# Designing a nanobody against a lipocalin-like protein

The target is a lipocalin-like domain-containing protein from Cytophagales.

Target sequence: MKLFFIFIIFQFYSINDDLLYGKWKLYRSESFENILTSKNFQLQDEAQQQALAETFSKIIDGYFYDFKKDTAVFTDFKNYEIIELKGLWWTDGDTLIIGQINKISVQKYLITELNKSELHLKMINPRDGLVFKSRMMFKRED

Starting nanobody, numbered sequentially along its chain: DVQLVESGGGLVQPGGSLRLSCAASESTFSGYTWAWYRQGPGEQRELVAVIGSSGRESYADSVKGRFTISRDNAKNMVYLLMSNLRPEDTAVYYCNRVDGGPWGQGTQVTVSS

A model of the two together, with the target as the first chain:
């Protein structure tokens, strides 16, 4: 009778943050889609619906992260306009962390997909650490 | 509660060097991301350097290549080695957890000829 020695090796794989380098453009926001398909949105008149959809499209078109070795240039939405910000970035496991340079503000995201062409992020609530269900989905710009 | 004591500041000539230290009373020090901030006269506090729990370092463009952040998890210490100092580096320097709570008193760095 032969003894089988089963060797189960559990390897803990961390996110390869070298894949983050470069520019990533938002192409899809599940939060925006949820709003545009909501009952509350459907109760608005057609002019209000169109204005909101155009605003979301404008935000998506201008929303990016550009990761360099230590710093990132990225966008945020303020007063119905896209603003450009700078920060330091790093990772802890599969968490992406961005600290703004000129403001005491830290943004945390769970990385749910990262490969050569796709980056998917879920926001982490800074108050309770809970991960939002909606994804922000980015394509690499080259 | 976290208690933070910054030290190692002083008056130095341009081109000089200083090593800042931060003693933290945090029992889970090794699990946190630590940072140095600075606040110049009449300015907002700005993020200067970061060191993650994995040891990854990140630097603001204004200090990259001149400053080095480090940590000693056994001693609950964070350091900032500053070299080739310039007058615009004059500020009160603070350490903190990146998501951290109360600030320490800071340590004054003055770069003047």

Nothing here has been measured in a lab: every structure and every effect on binding is a model's prediction.

## Design 1

What's the effect of the binder mutations E57→T + S58→P on binding?

Prediction: Strongly positive. This becomes the baseline, the design that further mutations build on.

The model cannot reliably place the starting nanobody, but it can place this one. In the binder's CDR2, P58 rests against target D70 and L88, while T57 only grazes D70. Proline may stiffen this stretch, and removing glutamate may ease repulsion from D70, though the two effects cannot be separated.

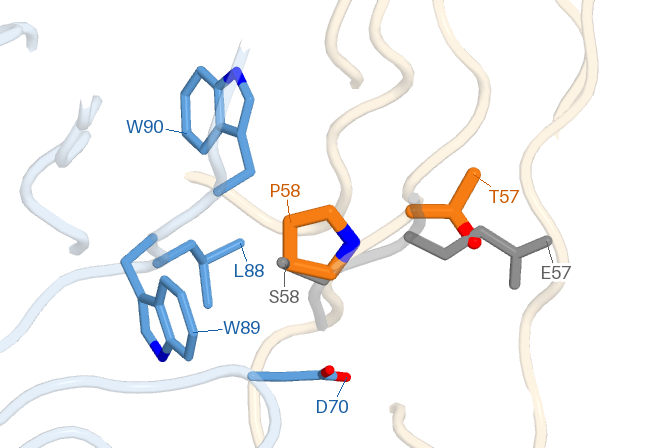
S58→P and E57→T beside target D70, L88, W89 and W90, with old side chains gray, new ones orange and target residues blue. The close-ups each come from a single predicted structure, whose polar contacts are dashed; the text follows the consensus of the predictions, so the two can differ.

## Design 2

What does V50→F + R56→Y + V98→W do to affinity?

Prediction: Reduces it sharply, so the baseline stays.

In the baseline, all three residues touch target W90, and R56 also forms a salt bridge with target D17. The variant has no dependable binding position. Three aromatics may overcrowd the tryptophan, and tyrosine cannot replace arginine's charge.

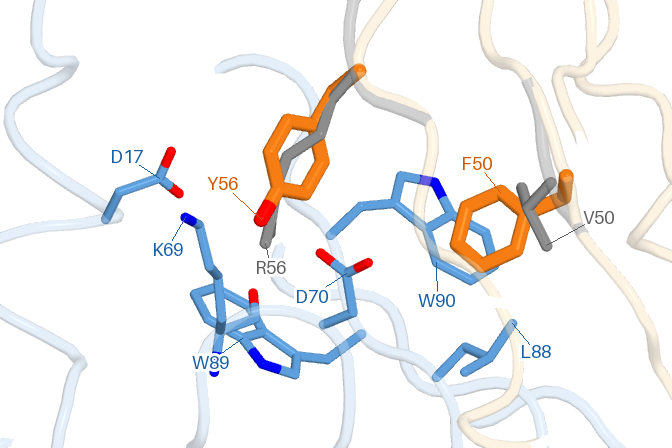
R56→Y and V50→F overlaid on the baseline pose, near target D17, W89 and W90.

## Design 3

Where does T33→K + Y59→N stand relative to the baseline?

Prediction: Far behind, and neither mutation is kept.

T33 in CDR1 lies against target W90, and the backbone of binder Y59 hydrogen-bonds to target D70. With both changed, the model finds no convincing complex. A long, positive lysine may fit poorly beside W90, but either mutation could be responsible.

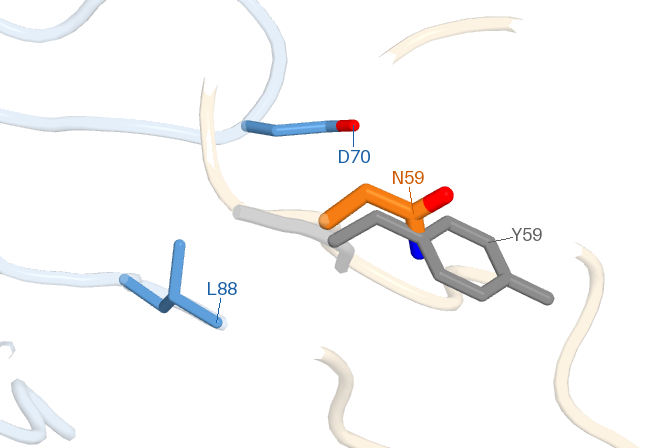
Y59→N with target D70 and L88.

## Design 4

How would P58→R + Y59→A + D99→V change engagement with the target?

Prediction: It weakens engagement greatly. The baseline holds.

R58 retains proline's contacts with target D70 and L88, adding a salt bridge to target D17 and a hydrogen bond to the target's W89 backbone. However, A59 loses the backbone bond to D70, and binder R56 loses its bond to the target's K69 backbone. Position 99 stays peripheral. The lost bonds and proline's rigidity may matter more than the gains.

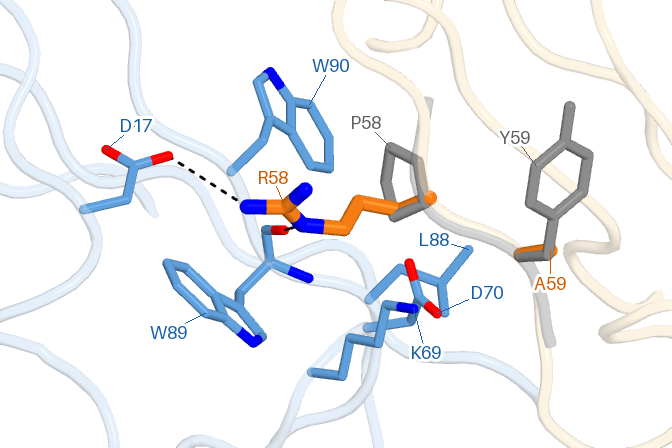
P58→R and Y59→A near target D17, K69, D70, L88 and W89.

## Design 5

What's the effect of R56→K + V98→I + D99→E on binding?

Prediction: Positive. All three mutations join the baseline.

K56 keeps the salt bridge to target D17 and hydrogen-bonds to target T91 instead of K69. In CDR3, I98 touches target W90, as valine does. Where D99 only brushes target K108, the longer E99 forms a salt bridge, and binder Y37 also gains contact with target I104. The new charge pair plausibly helps, though it is not tested alone.

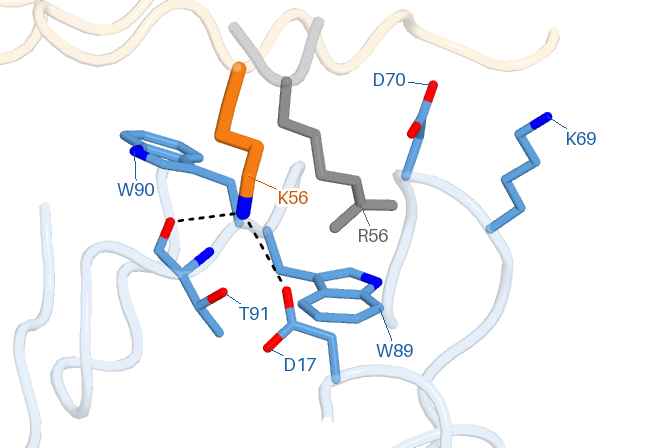
R56→K among target D17, K69, W90 and T91.

## Design 6

What does S54→R + K56→Y + Y59→S do to affinity?

Prediction: Reduces it, and the mutations are dropped.

Y56 merely grazes target T91, giving up lysine's hydrogen bond there, its salt bridge to target D17 and its packing against target W90. These losses probably contribute, as may the lost contacts with target I104 and L88. R54 stays at the margin, and S59 preserves the backbone bond.

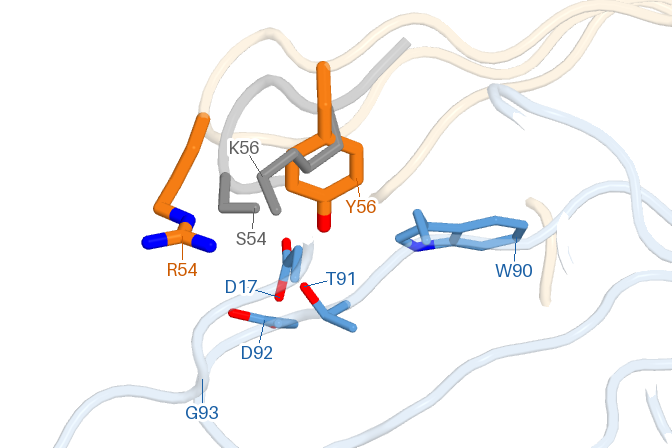
K56→Y and S54→R near target D17, W90, T91 and D92.

## Design 7

Where does T33→D stand against the baseline for binding?

Prediction: Ahead. D33 is carried forward.

Like threonine, aspartate sits against target W90, but it adds a hydrogen bond. A carboxylate is a good partner for tryptophan's ring NH. Binder S54 now bonds to the target's T91 backbone and touches target D92, while binder I98 reaches target V106. This single mutation appears to seat the neighboring loops better too.

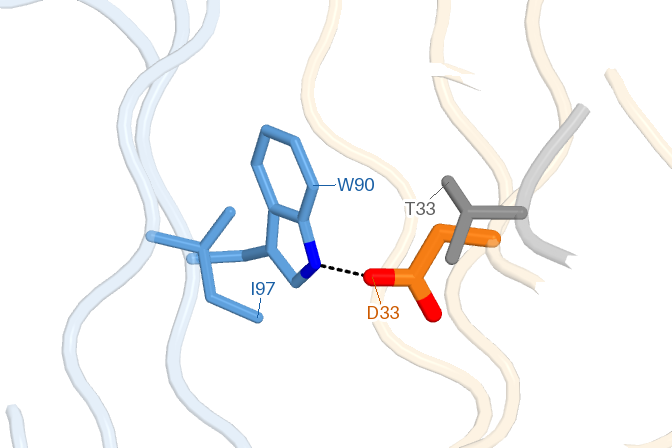
T33→D with target W90 and I97.

## Design 8

How would V50→L + K56→R + I98→V change engagement?

Prediction: It weakens engagement severely, leaving the baseline in place.

All three baseline residues touch target W90, and the variant cannot be placed with confidence. R56 and V98 both occur in earlier designs that do dock, so suspicion falls on the larger leucine at 50, without proof.

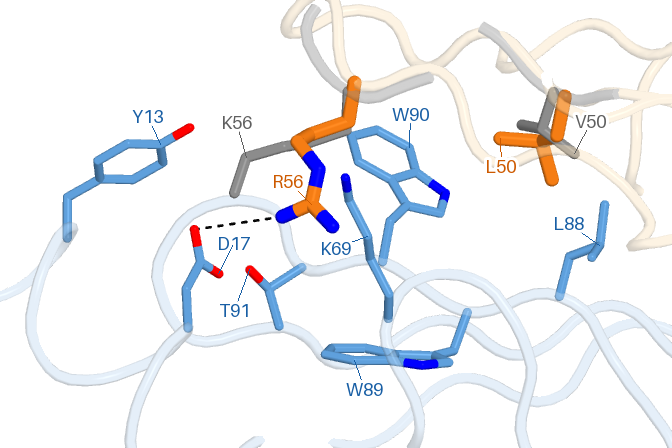
K56→R and V50→L around target D17, L88, W89 and W90.

## Design 9

What's the effect of Y59→L on binding?

Prediction: Neutral. The baseline keeps tyrosine.

The hydrogen bond to target D70 comes from the binder's backbone, and leucine preserves it, suggesting that the aromatic ring is dispensable. Binder K64 gains a bond to the target's K69 backbone, with no clear benefit.

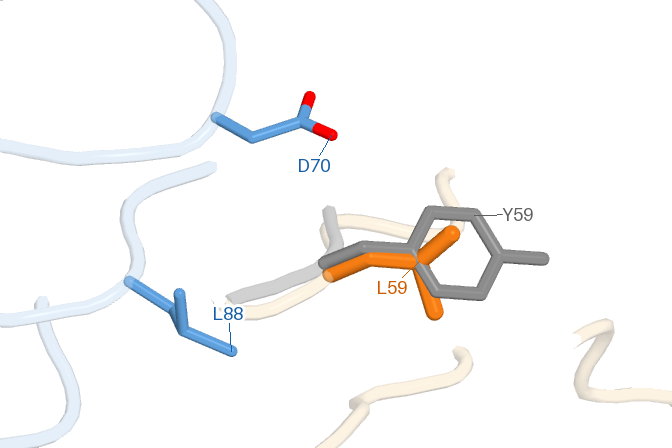
Y59→L beside target D70 and L88.

## Design 10

What does Y59→E do to affinity?

Prediction: Leaves it about the same, and the mutation is not adopted.

The backbone bond survives, but glutamate puts a negative charge near target D70, and binder K64 loses its salt bridge to that residue. Both look unfavorable, so the contacts don't fully explain the tolerance.

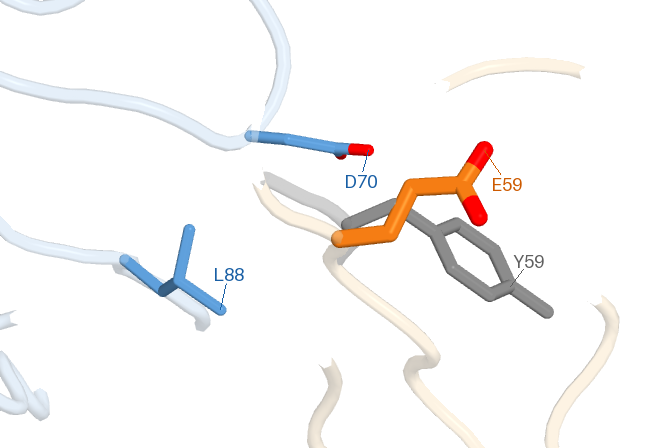
Y59→E next to target D70 and L88.

## Design 11

Where does T57→R + Y59→T stand relative to the baseline?

Prediction: Roughly level, so nothing changes.

Arginine might be expected to pair with target D70, yet R57 only skims it, just as T57 does. T59 maintains the backbone bond. A nearby opposite charge does not guarantee a salt bridge.

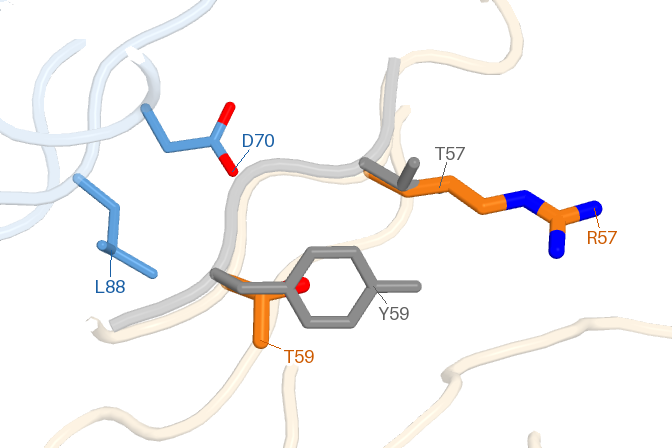
Y59→T and T57→R with target D70 and L88.

## Design 12

How would Y59→R + I98→L + E99→F change engagement?

Prediction: It leaves engagement essentially unchanged. The baseline stays.

F99 trades the salt bridge for packing against target I97, V106, K108 and P126. L98 holds target W90 but releases V106, and R59 keeps the backbone bond. In the framework, L47 gains target Q100 while Y37 loses target I104. The new packing may roughly offset the losses.

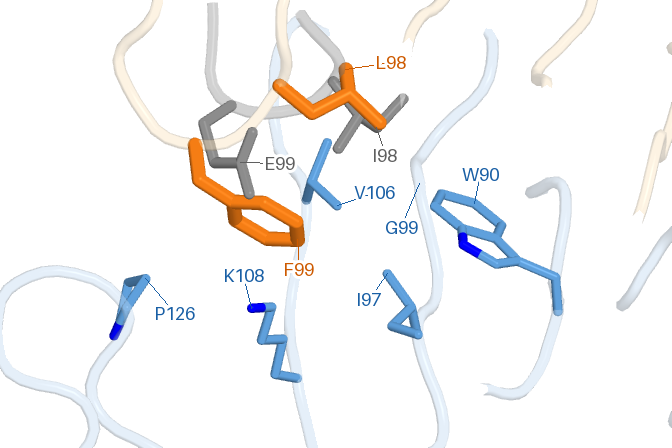
E99→F and I98→L near target W90, I97, V106, K108 and P126.

## Design 13

What's the effect of P58→W on binding?

Prediction: Strongly negative. Proline remains.

In the baseline, P58 nestles against target D70, L88, W89 and W90. With tryptophan there, no reliable complex emerges. The double ring is probably too large for the space, and proline's backbone constraint goes too.

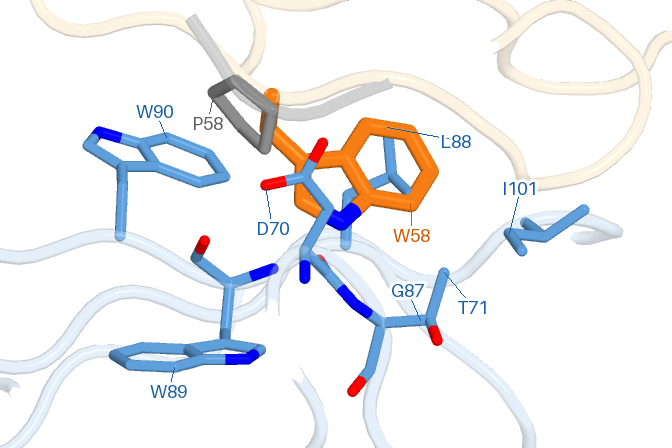
P58→W overlaid on the baseline pose, among target D70, L88, W89 and W90.

## Design 14

What does G52→V do to affinity?

Prediction: Reduces it greatly, so glycine stays.

Glycine scarcely meets target W90, whereas valine presses against it. Meanwhile, binder D33 loses both its hydrogen bond and its packing with W90, and the bond to the target's T91 backbone passes from binder S54 to K56. Valine seems to fill space that lets D33 reach the tryptophan.

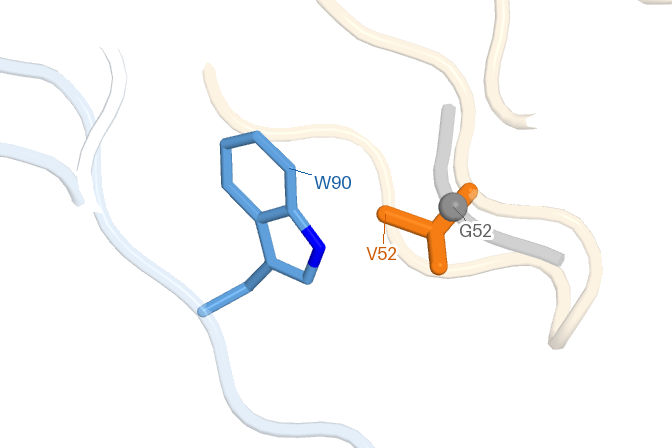
G52→V beside target W90.

## Design 15

Where does K56→R + P58→A + I98→V stand against the baseline?

Prediction: Behind, and the mutations are set aside.

R56 still pairs with target D17 and bonds to target T91, but leaves target W90. A58 loses target W89 and W90, V98 loses target V106, and binder S54 lets go of target T91 and D92. Thinner packing across several positions is the likely cost.

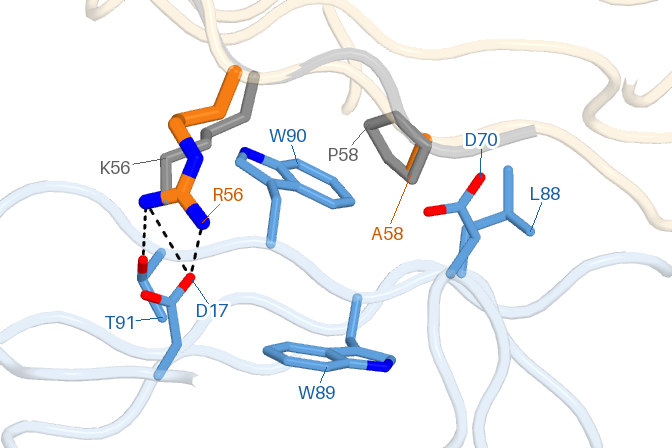
P58→A and K56→R near target D17, L88, W89, W90 and T91.

## Design 16

How would P58→T + Y59→Q + E99→S change engagement?

Prediction: It weakens engagement greatly. The baseline holds.

The model no longer settles on a binding position. The mutations remove both the proline that fits against target L88 to W90 and the charge that pairs with target K108. Since position 59 tolerates varied side chains, those two losses are the likelier causes.

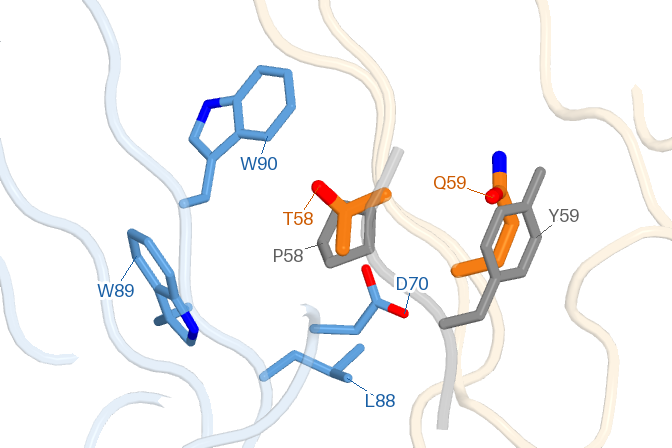
P58→T and Y59→Q with target D70, L88, W89 and W90.

## Design 17

What's the effect of S54→T + Y59→P on binding?

Prediction: Strongly negative. Neither mutation is kept.

The baseline's S54 bonds to target T91 and its Y59 to target D70, but the variant's placement is uncertain. Proline has no backbone NH and restricts the chain's shape, so it could break the D70 bond. Threonine's extra methyl at 54 may also interfere.

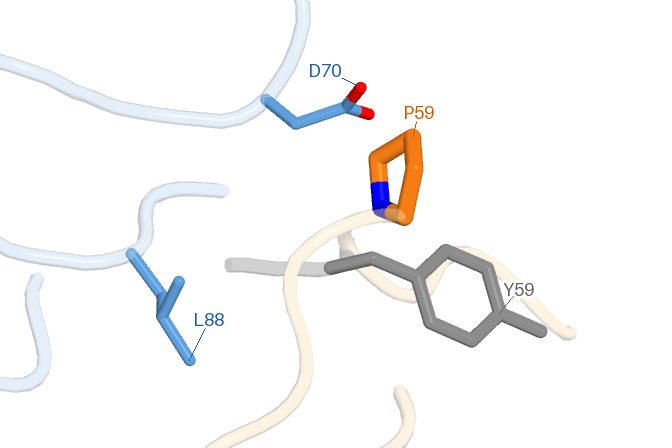
Y59→P near target D70 and L88.

## Design 18

What does Y59→K do to affinity?

Prediction: Leaves it about where it is, and the baseline stands.

Lysine keeps the backbone bond to target D70, while binder K64 loses its salt bridge there. Glutamate behaves similarly, suggesting that neither the charge at 59 nor that bridge is decisive.

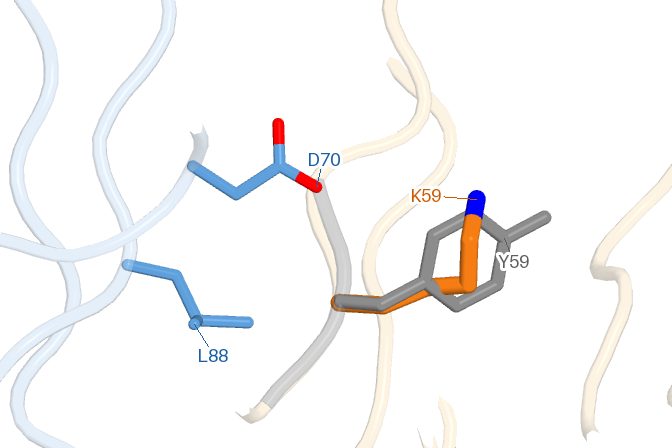
Y59→K alongside target D70 and L88.

## The best design

Design 7 is the best overall, with predicted binding far better than the starting nanobody's. It carries T33→D + R56→K + E57→T + S58→P + V98→I + D99→E.

Final sequence: DVQLVESGGGLVQPGGSLRLSCAASESTFSGYDWAWYRQGPGEQRELVAVIGSSGKTPYADSVKGRFTISRDNAKNMVYLLMSNLRPEDTAVYYCNRIEGGPWGQGTQVTVSS

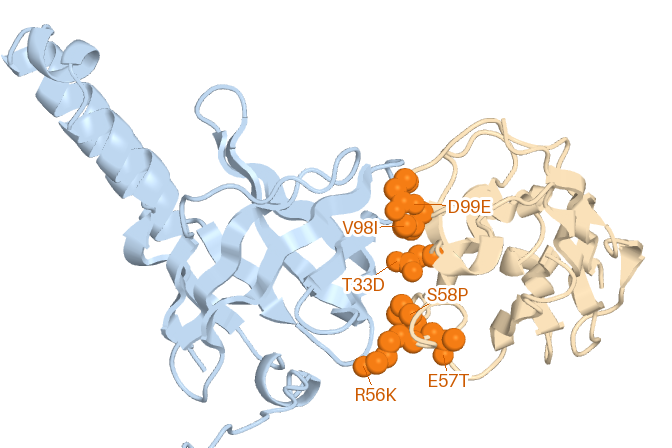
The whole final complex, with the target pale blue, the binder pale orange and side chains that differ from the start as orange spheres.

## What this target wants from a binder

The predictions favor a close fit around target W90. Binder D33 supplies a hydrogen-bond acceptor, V50, P58 and I98 provide compact nonpolar surfaces, and G52 appears to leave room.

Around that center, they favor lysine at 56 facing target D17 and a small polar residue at 54 facing target T91. Glutamate at 99 pairs with target K108, although aromatic packing may substitute. Position 59 seems to need its backbone bond to target D70 more than any particular side chain. The framework contributes too: L47 packs against and backbone-bonds with target I101, while Y37 and W103 meet target I104.

The clearest things to avoid are valine at 52 and tryptophan at 58, each predicted to be very costly alone. Combined mutations also caution, less conclusively, against enlarging V50, otherwise replacing P58, or placing lysine at 33, tyrosine at 56 or proline at 59.